# Designing a minibinder for a trypanosomatid calpain-like protein

A phenylalanine juts from a loop of the target, close to a strand whose backbone is open to pairing with another protein. The target is a putative calpain-like cysteine peptidase (clan CA, family C2) from Trypanosomatidae, possibly a single domain of it, and the binder has 70 residues. All structures and outcomes here are computed, and none has been checked by experiment.

Target sequence: MYGDRVHYENGQPTYTGDTVVKCFKDNGNGLLFRIVNNDEYRWAFYNDTTNYNMVVKVSFGKDSKVEPLMNTKTWRNERTAEFEFELHIAPTQTEMFIEGEPNGFKMVFTAEDMSTEGGDARELSDHPLATVAPIGRE

Starting binder: LKLTKLKTKTFREGDDLVIETIYIDENGNLYLEITTFYKNGTIKQILRVFIGKNGKIIRIVHYPIEEEKQ

Predicted structure:
């Protein structure tokens, strides 16, 4: 099994796929794993941390035929006519994301510390760099 | 909230150009932004790491501009 060689630090996913991709691969062990099952046409995510909430945001191209699964939220962007999908994955949890046939996609992954200090949560959400898109280089 | 740039470093990793910038705010929080460019100069990815004054990583945001080419 090709996925059997993946090393997890804090548990293992509860969904089995034929492809596992490390979402933060250039920055350590990956932290978040995208699990693809091409026989079922499904994606899931596994959060292999004990201290970060993971937020996955994906925009699928207009020719995609995908549906949200379970706790995945979706809406249409009125400006682009693209489908936007969002999923939150708690530490050590596996969440089902979508079913179907993607045709082009862009993904943003965010790891947010679960610290119980209330001020930290507010500070993170209001921080200017947290909202900056990679558009325009001046 | 005011950010002060502490350091910018530019280097290559293989064919990619990498620009790292470190900022600090008035509360001592550090912000690291790493932008990676393809050889042709288009953005390949952006990583933003938010580090609290105690050195703890508070938030990591990864923007993979495109996962795969057509």
């Amino acid at each position: 099994m090709y996925g059997d060689r993946v090393h997890y630090e804090n548990g293992q996913p509860t969904y089995t796929g034929d492809t596992v991709v490390k979402c933060f691969k250039d920055n350590g062990n990956g932290l978040l794993f995208r699990i693809v099952n091409n026989d079922e046409y499904r994606w899931a995510f596994y959060n292999d941390t004990t201290n970060y909430n993971m937020v996955v945001k994906v925009s699928f191209g207009k020719d995609s035929k995908v549906e949200p699964l379970m706790n995945t939220k979706t809406w249409r962007n009125e400006r682009t006519a693209e489908f936007e999908f969002e999923l939150h994955i708690a530490p050590t949890q596996t969440e089902m994301f979508i079913e179907g046939e993607p045709n082009g996609f862009k993904m943003v992954f965010t790891a947010e510390d679960m610290s119980t200090e209330g001020g930290d949560a507010r500070e993170l959400s209001d921080h200017p760099l947290a909202t900056v898109a990679p558009i325009g280089r001046e | 909230l005011k950010l002060t740039k502490l350091k910018t470093k530019t280097f290559r990793e293989g064919d990619d150009l990498v620009i790292e910038t470190i900022y600090i705010d008035e509360n001592g929080n550090l912000y690291l932004e790493i932008t990676t460019f393809y050889k042709n100069g288009t953005i390949k990815q952006i990583l933003r790491v938010f580090i609290g004054k105690n050195g703890k990583i508070i938030r990591i945001v990864h923007y993979p501009i495109e996962e795969e080419k057509q």

The binder's fifth strand pairs with the target's Phe109, Ala111 and Asp113, placing binder Ile60 and His62 against that loop phenylalanine, Phe24. Each design mutates the parent, meaning the best binder so far, and is compared with it.

## Val61→Leu

Val61, in the pairing strand, rests on the target's Thr110. Does Val61→Leu strengthen, weaken or preserve binding?

It weakens it, by this estimate, and no reliable pose emerges. Valine's compact, branched shape suits strands, and leucine may fit less well here. The parent stays.

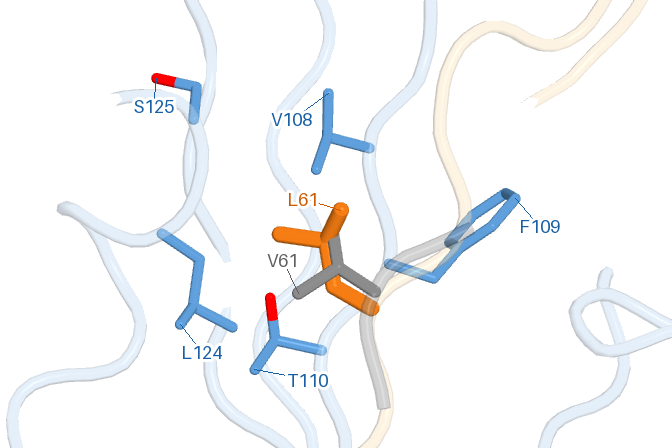
Val61→Leu near target Val108, Phe109 and Thr110, with the old side chain gray, the new one orange and target residues blue. In every panel, a dashed line is a polar contact in that particular model; a bond that most other predictions lack is treated as absent in the text.

## Leu47→Gln

Leu47, in the fourth strand, has no lasting contact with the target. Is Leu47→Gln a gain or a loss?

Seemingly neither: predicted binding holds level. Gln47 hydrogen-bonds to the target's Asn27, but such a bond may only replace one with water. The mutation is not kept.

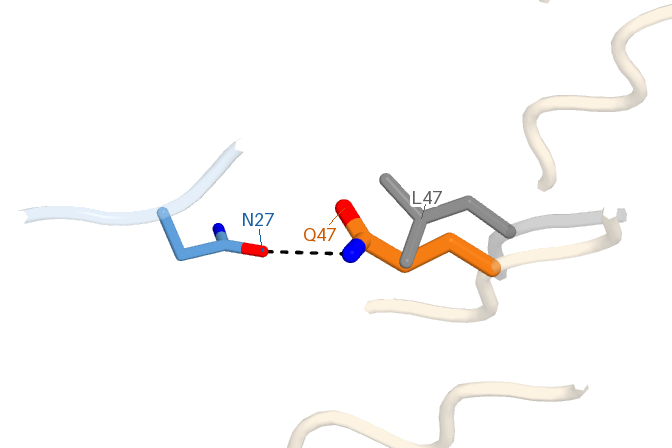
Leu47→Gln beside target Asn27.

## Arg59→Lys

Arg59, in the pairing strand, lies against the target's Thr110 and Glu112 and forms a salt bridge with the latter. How would Arg59→Lys change the interaction?

It likely wouldn't, according to the prediction. Lysine keeps these contacts, suggesting that either long, positive side chain serves. The parent retains arginine.

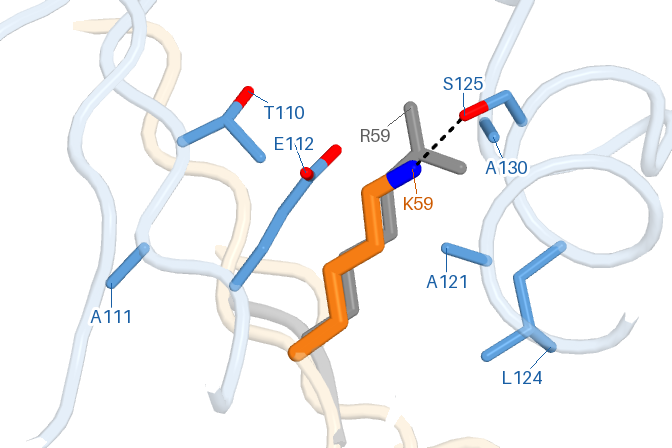
Arg59→Lys with target Thr110, Ala111 and Glu112.

## Leu1→Ile/Ile60→Leu/His62→Tyr

Leu1, at the binder's tip, makes no steady contact. Ile60 and His62 both touch the target's Phe24, and His62 hydrogen-bonds to the backbone of its Cys23. Would swapping in this triple mutant improve on the parent?

Yes, a predicted improvement, and it becomes the parent. Ile1 grazes the target's His127, Leu60 packs against its Phe24, Tyr52 and Ala111, and Tyr62 trades the Cys23 bond for packing on Cys23, Phe24, Lys25 and Phe109. Strand pairing survives. Fuller coverage of this largely nonpolar patch may explain the gain, though no single mutation can be credited.

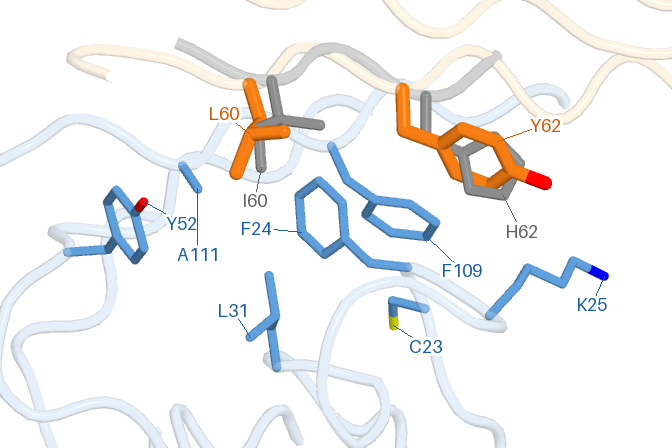
Ile60→Leu and His62→Tyr among target Cys23, Phe24, Lys25, Tyr52, Phe109 and Ala111.

## Phe37→Glu

Phe37, in the third strand, sits apart from the target. What is your best estimate for Phe37→Glu: stronger, weaker or unchanged?

Stronger, by the computed estimate, so it is carried forward. Glu37 makes no steady contact either, leaving the gain unexplained by the interface.

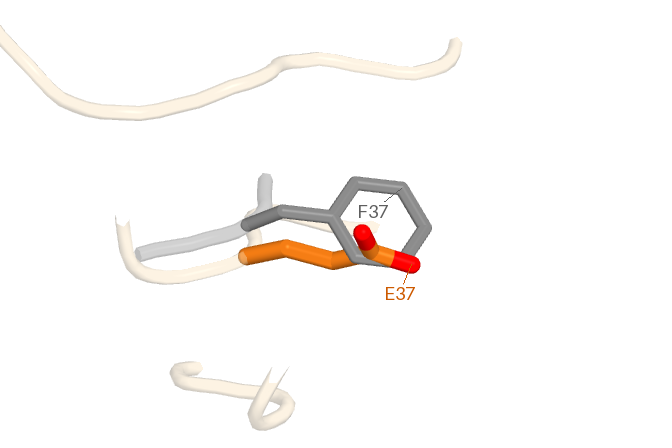
Phe37→Glu, with no target residue near enough to draw.

## Leu3→Val/Lys5→Arg/Leu60→Thr

In the first strand, Leu3 touches the target's Leu129, while Lys5 brushes its Val132, Ala133 and Ile135. Leu60 covers the target's Phe24, Tyr52 and Ala111. Do you see a gain or a loss in this combination?

Seemingly a large loss in predicted binding, with no dependable pose, and it is discarded. Small, polar threonine may cover the Phe24 patch poorly, but the other mutations could share the blame.

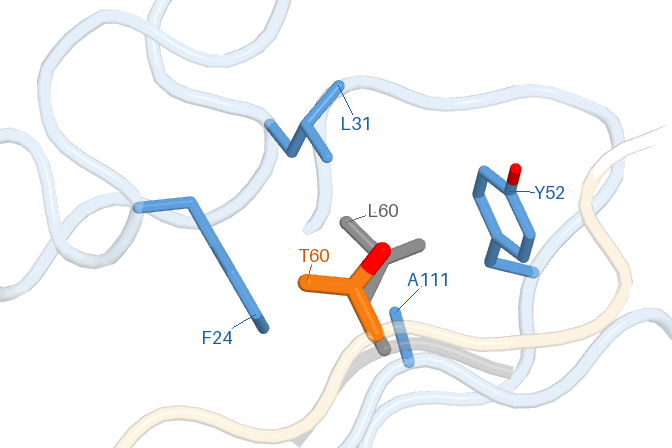
Leu60→Thr, laid onto the parent's pose, near target Phe24, Leu31, Tyr52 and Ala111.

## Val61→Tyr

Val61 still leans on the target's Thr110. How would Val61→Tyr affect the interaction?

It would weaken it greatly, the prediction says, again leaving no trustworthy pose. Both leucine and tyrosine fare worse than valine, which suggests limited room here. Valine stays.

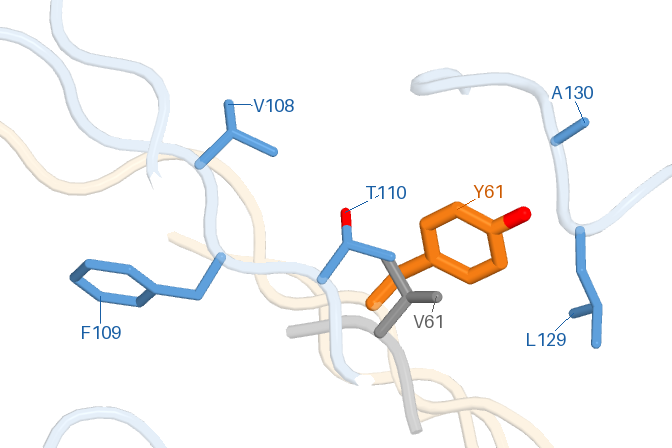
Val61→Tyr near target Val108, Phe109, Thr110, Leu129 and Ala130.

## Glu66→Asp

Glu66, in the binder's tail, has no regular partner on the target. Would Glu66→Asp make a better binder?

Yes, it is predicted to, and it becomes the parent. Asp66 just reaches the target's Lys25. Elsewhere, binder Arg48 gains a hydrogen bond to the target's Val132 backbone, while Arg59 loses packing on target Glu112. An acid near lysine may help, but so light a contact explains little.

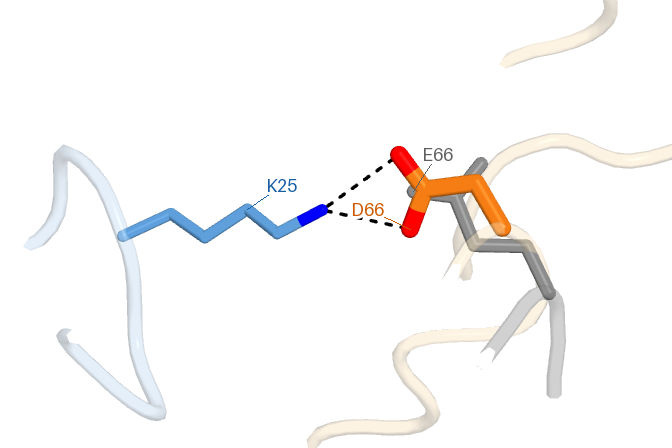
Glu66→Asp beside target Lys25.

## Glu68→Asn

Farther along the tail, Glu68 lies against the target's Lys106. Does Glu68→Asn strengthen, weaken or preserve binding?

It strengthens it, by this estimate, and is kept. Asn68 still touches Lys106 and adds a hydrogen bond to the backbone of target Met107. Its short amide probably helps fasten the tail along the target's strand.

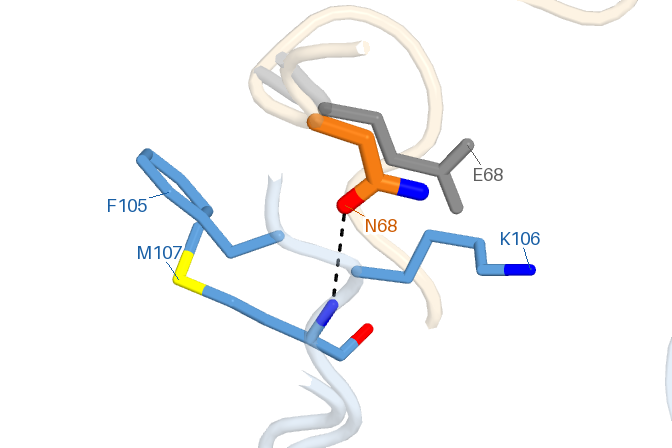
Glu68→Asn with target Phe105, Lys106 and Met107.

## Arg59→Ile

Arg59 now touches the target's Thr110, Glu112 and Leu124, with its salt bridge to Glu112 intact. In your view, is Arg59→Ile a gain or a loss?

Seemingly a heavy loss in the prediction, so arginine stays. The binder shifts: Ile59 lands on the target's Phe24, and binder Leu3 and Tyr31 lose contacts with target His127. Since lysine is tolerated, a long, positive side chain probably helps hold the strand in place.

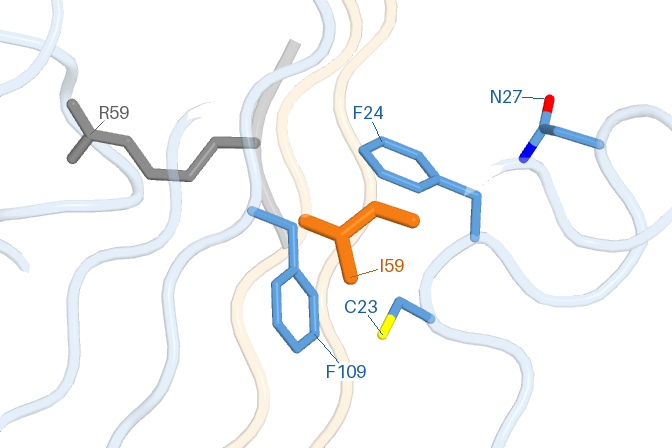
Arg59→Ile, with the parent laid onto the variant's pose, near target Cys23, Phe24, Asn27 and Phe109.

## Leu3→Phe

Leu3 nestles against the target's His127 and Leu129. How would Leu3→Phe change the interaction?

It likely wouldn't; modelled binding is about the same. Phe3 also reaches the target's Pro128, but leucine may already cover enough of this surface. The parent is unchanged.

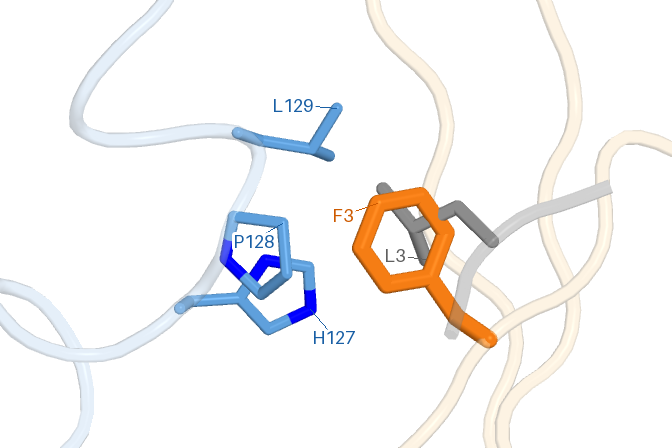
Leu3→Phe against target His127, Pro128 and Leu129.

## Gln45→Arg

Gln45, in the fourth strand, only skims the target's Asp26. Would replacing the parent with Gln45→Arg be an improvement?

Yes, a predicted improvement, and it is adopted. Arg45 packs against Asp26 and forms a salt bridge with it, so added reach and complementary charge are the likely reasons. Binder Leu3 also picks up the target's Pro128, while Phe50 loses touch with target His127.

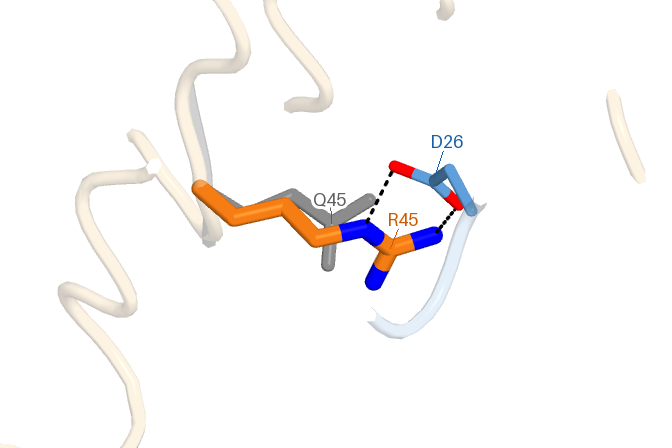
Gln45→Arg beside target Asp26.

## Tyr62→Phe

Tyr62 spreads over the target's Cys23, Phe24, Lys25 and Phe109. Would you expect Tyr62→Phe to strengthen, weaken or preserve binding?

It preserves it, by this estimate. Phe62 keeps the same partners, suggesting that the ring matters more than the hydroxyl. Binder Arg45 loses its salt bridge with no clear overall cost, a caution against trusting any single contact. Tyrosine stays.

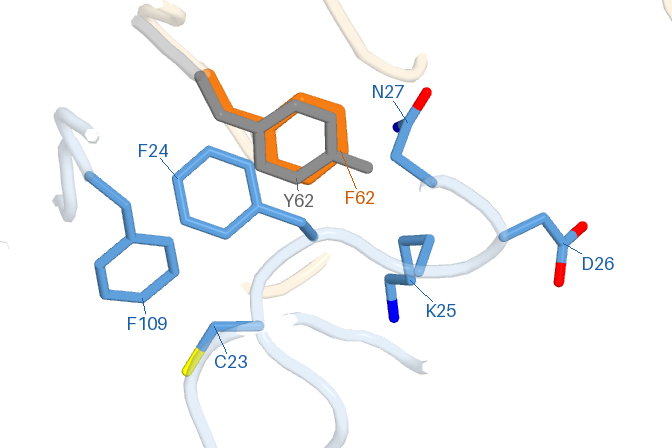
Tyr62→Phe among target Cys23, Phe24, Lys25 and Phe109.

## Ile58→Gln

Ile58 pairs through its backbone with the target's Asp113 and packs on its Thr116. Is Ile58→Gln a gain or a loss?

Seemingly a loss in predicted binding, so it is dropped. Gln58 keeps both contacts, but binder Leu3 slips off target His127, and Tyr62 off target Lys25. Isoleucine may brace the strand better, though the local contacts give no explanation.

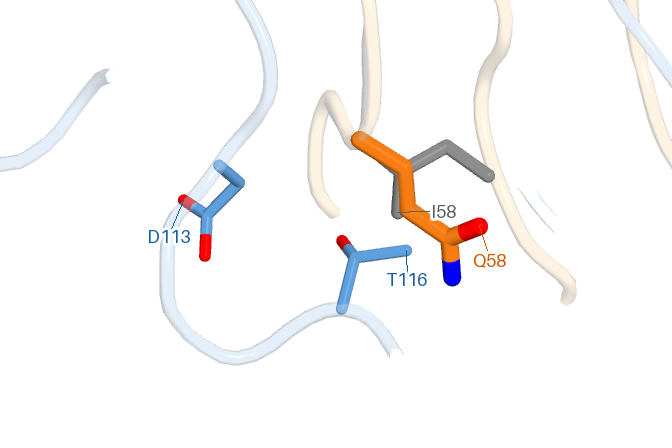
Ile58→Gln with target Asp113 and Thr116.

## Ile1→Leu/Arg59→Lys/Tyr62→Ile

Ile1 touches the target's His127, Arg59 bridges to its Glu112, and Tyr62 covers the patch around its Phe24. How would these mutations together change the interaction?

They would weaken it sharply in the prediction, with no credible pose, so the parent stands. Leu1 and Lys59 are both tolerated in earlier designs, making the lost ring at 62 the main suspect, although that mutation is not tested alone.

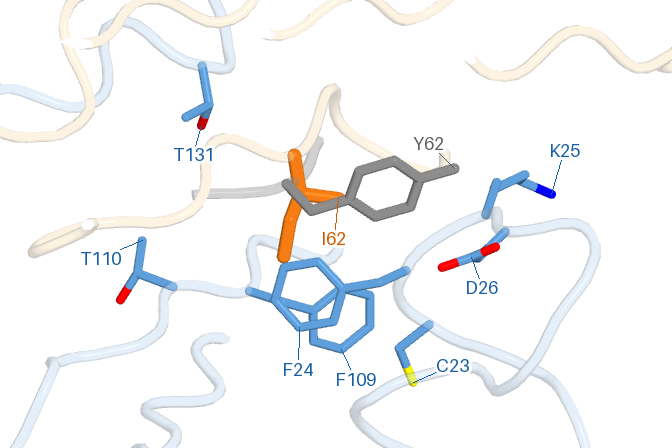
Tyr62→Ile near target Cys23, Phe24, Lys25 and Phe109.

## Phe50→Ser

Phe50, in the fourth strand, rests on the target's Leu124 and Leu129. Would Phe50→Ser improve on the parent?

No, it is predicted to be a lateral change, and it is not kept. Ser50 merely grazes the target's His127, while binder Ile1, Leu3 and Tyr31 lose contacts with that histidine. That so much can go suggests this flank is secondary.

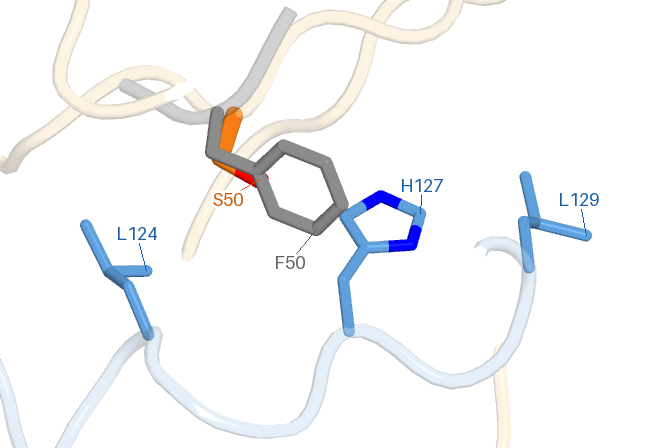
Phe50→Ser near target Leu124, His127 and Leu129.

## What the target wants

The best design overall is the one produced by Gln45→Arg, carrying Leu1→Ile/Phe37→Glu/Gln45→Arg/Ile60→Leu/His62→Tyr/Glu66→Asp/Glu68→Asn. Its modelled interface is confident, and it is predicted to bind far better than the start.

Final binder: IKLTKLKTKTFREGDDLVIETIYIDENGNLYLEITTEYKNGTIKRILRVFIGKNGKIIRLVYYPIDENKQ

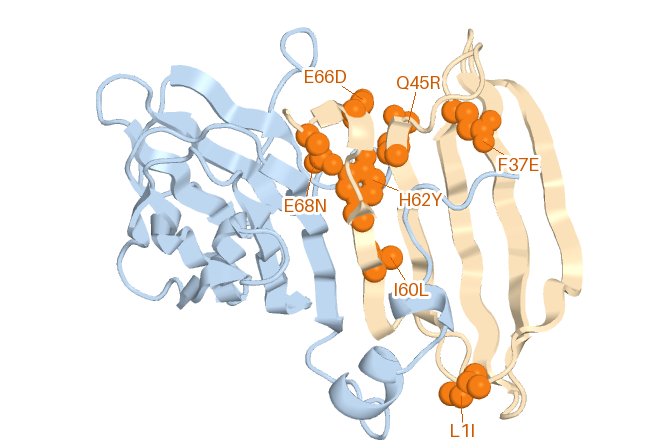
The final complex, with the target pale blue, the binder pale orange and side chains that differ from the start as orange spheres.

The predictions favor a binder strand that pairs with the target's Phe109, Ala111 and Asp113. Along it, they favor isoleucine at 58, arginine or lysine at 59 facing target Glu112, and compact valine at 61. Around target Phe24, they favor nonpolar packing from leucine at 60 and an aromatic ring at 62.

At the edges, they favor arginine at 45 for target Asp26, asparagine at 68 for the target's Met107 backbone and, for less clear reasons, aspartate at 66 and glutamate at 37. Binder positions 3 and 50, near target His127 and Leu129, appear more forgiving.

The predictions argue against added bulk at 61, isoleucine at 59 and glutamine at 58. Threonine at 60 and isoleucine at 62 also look risky, though each appears only alongside other mutations.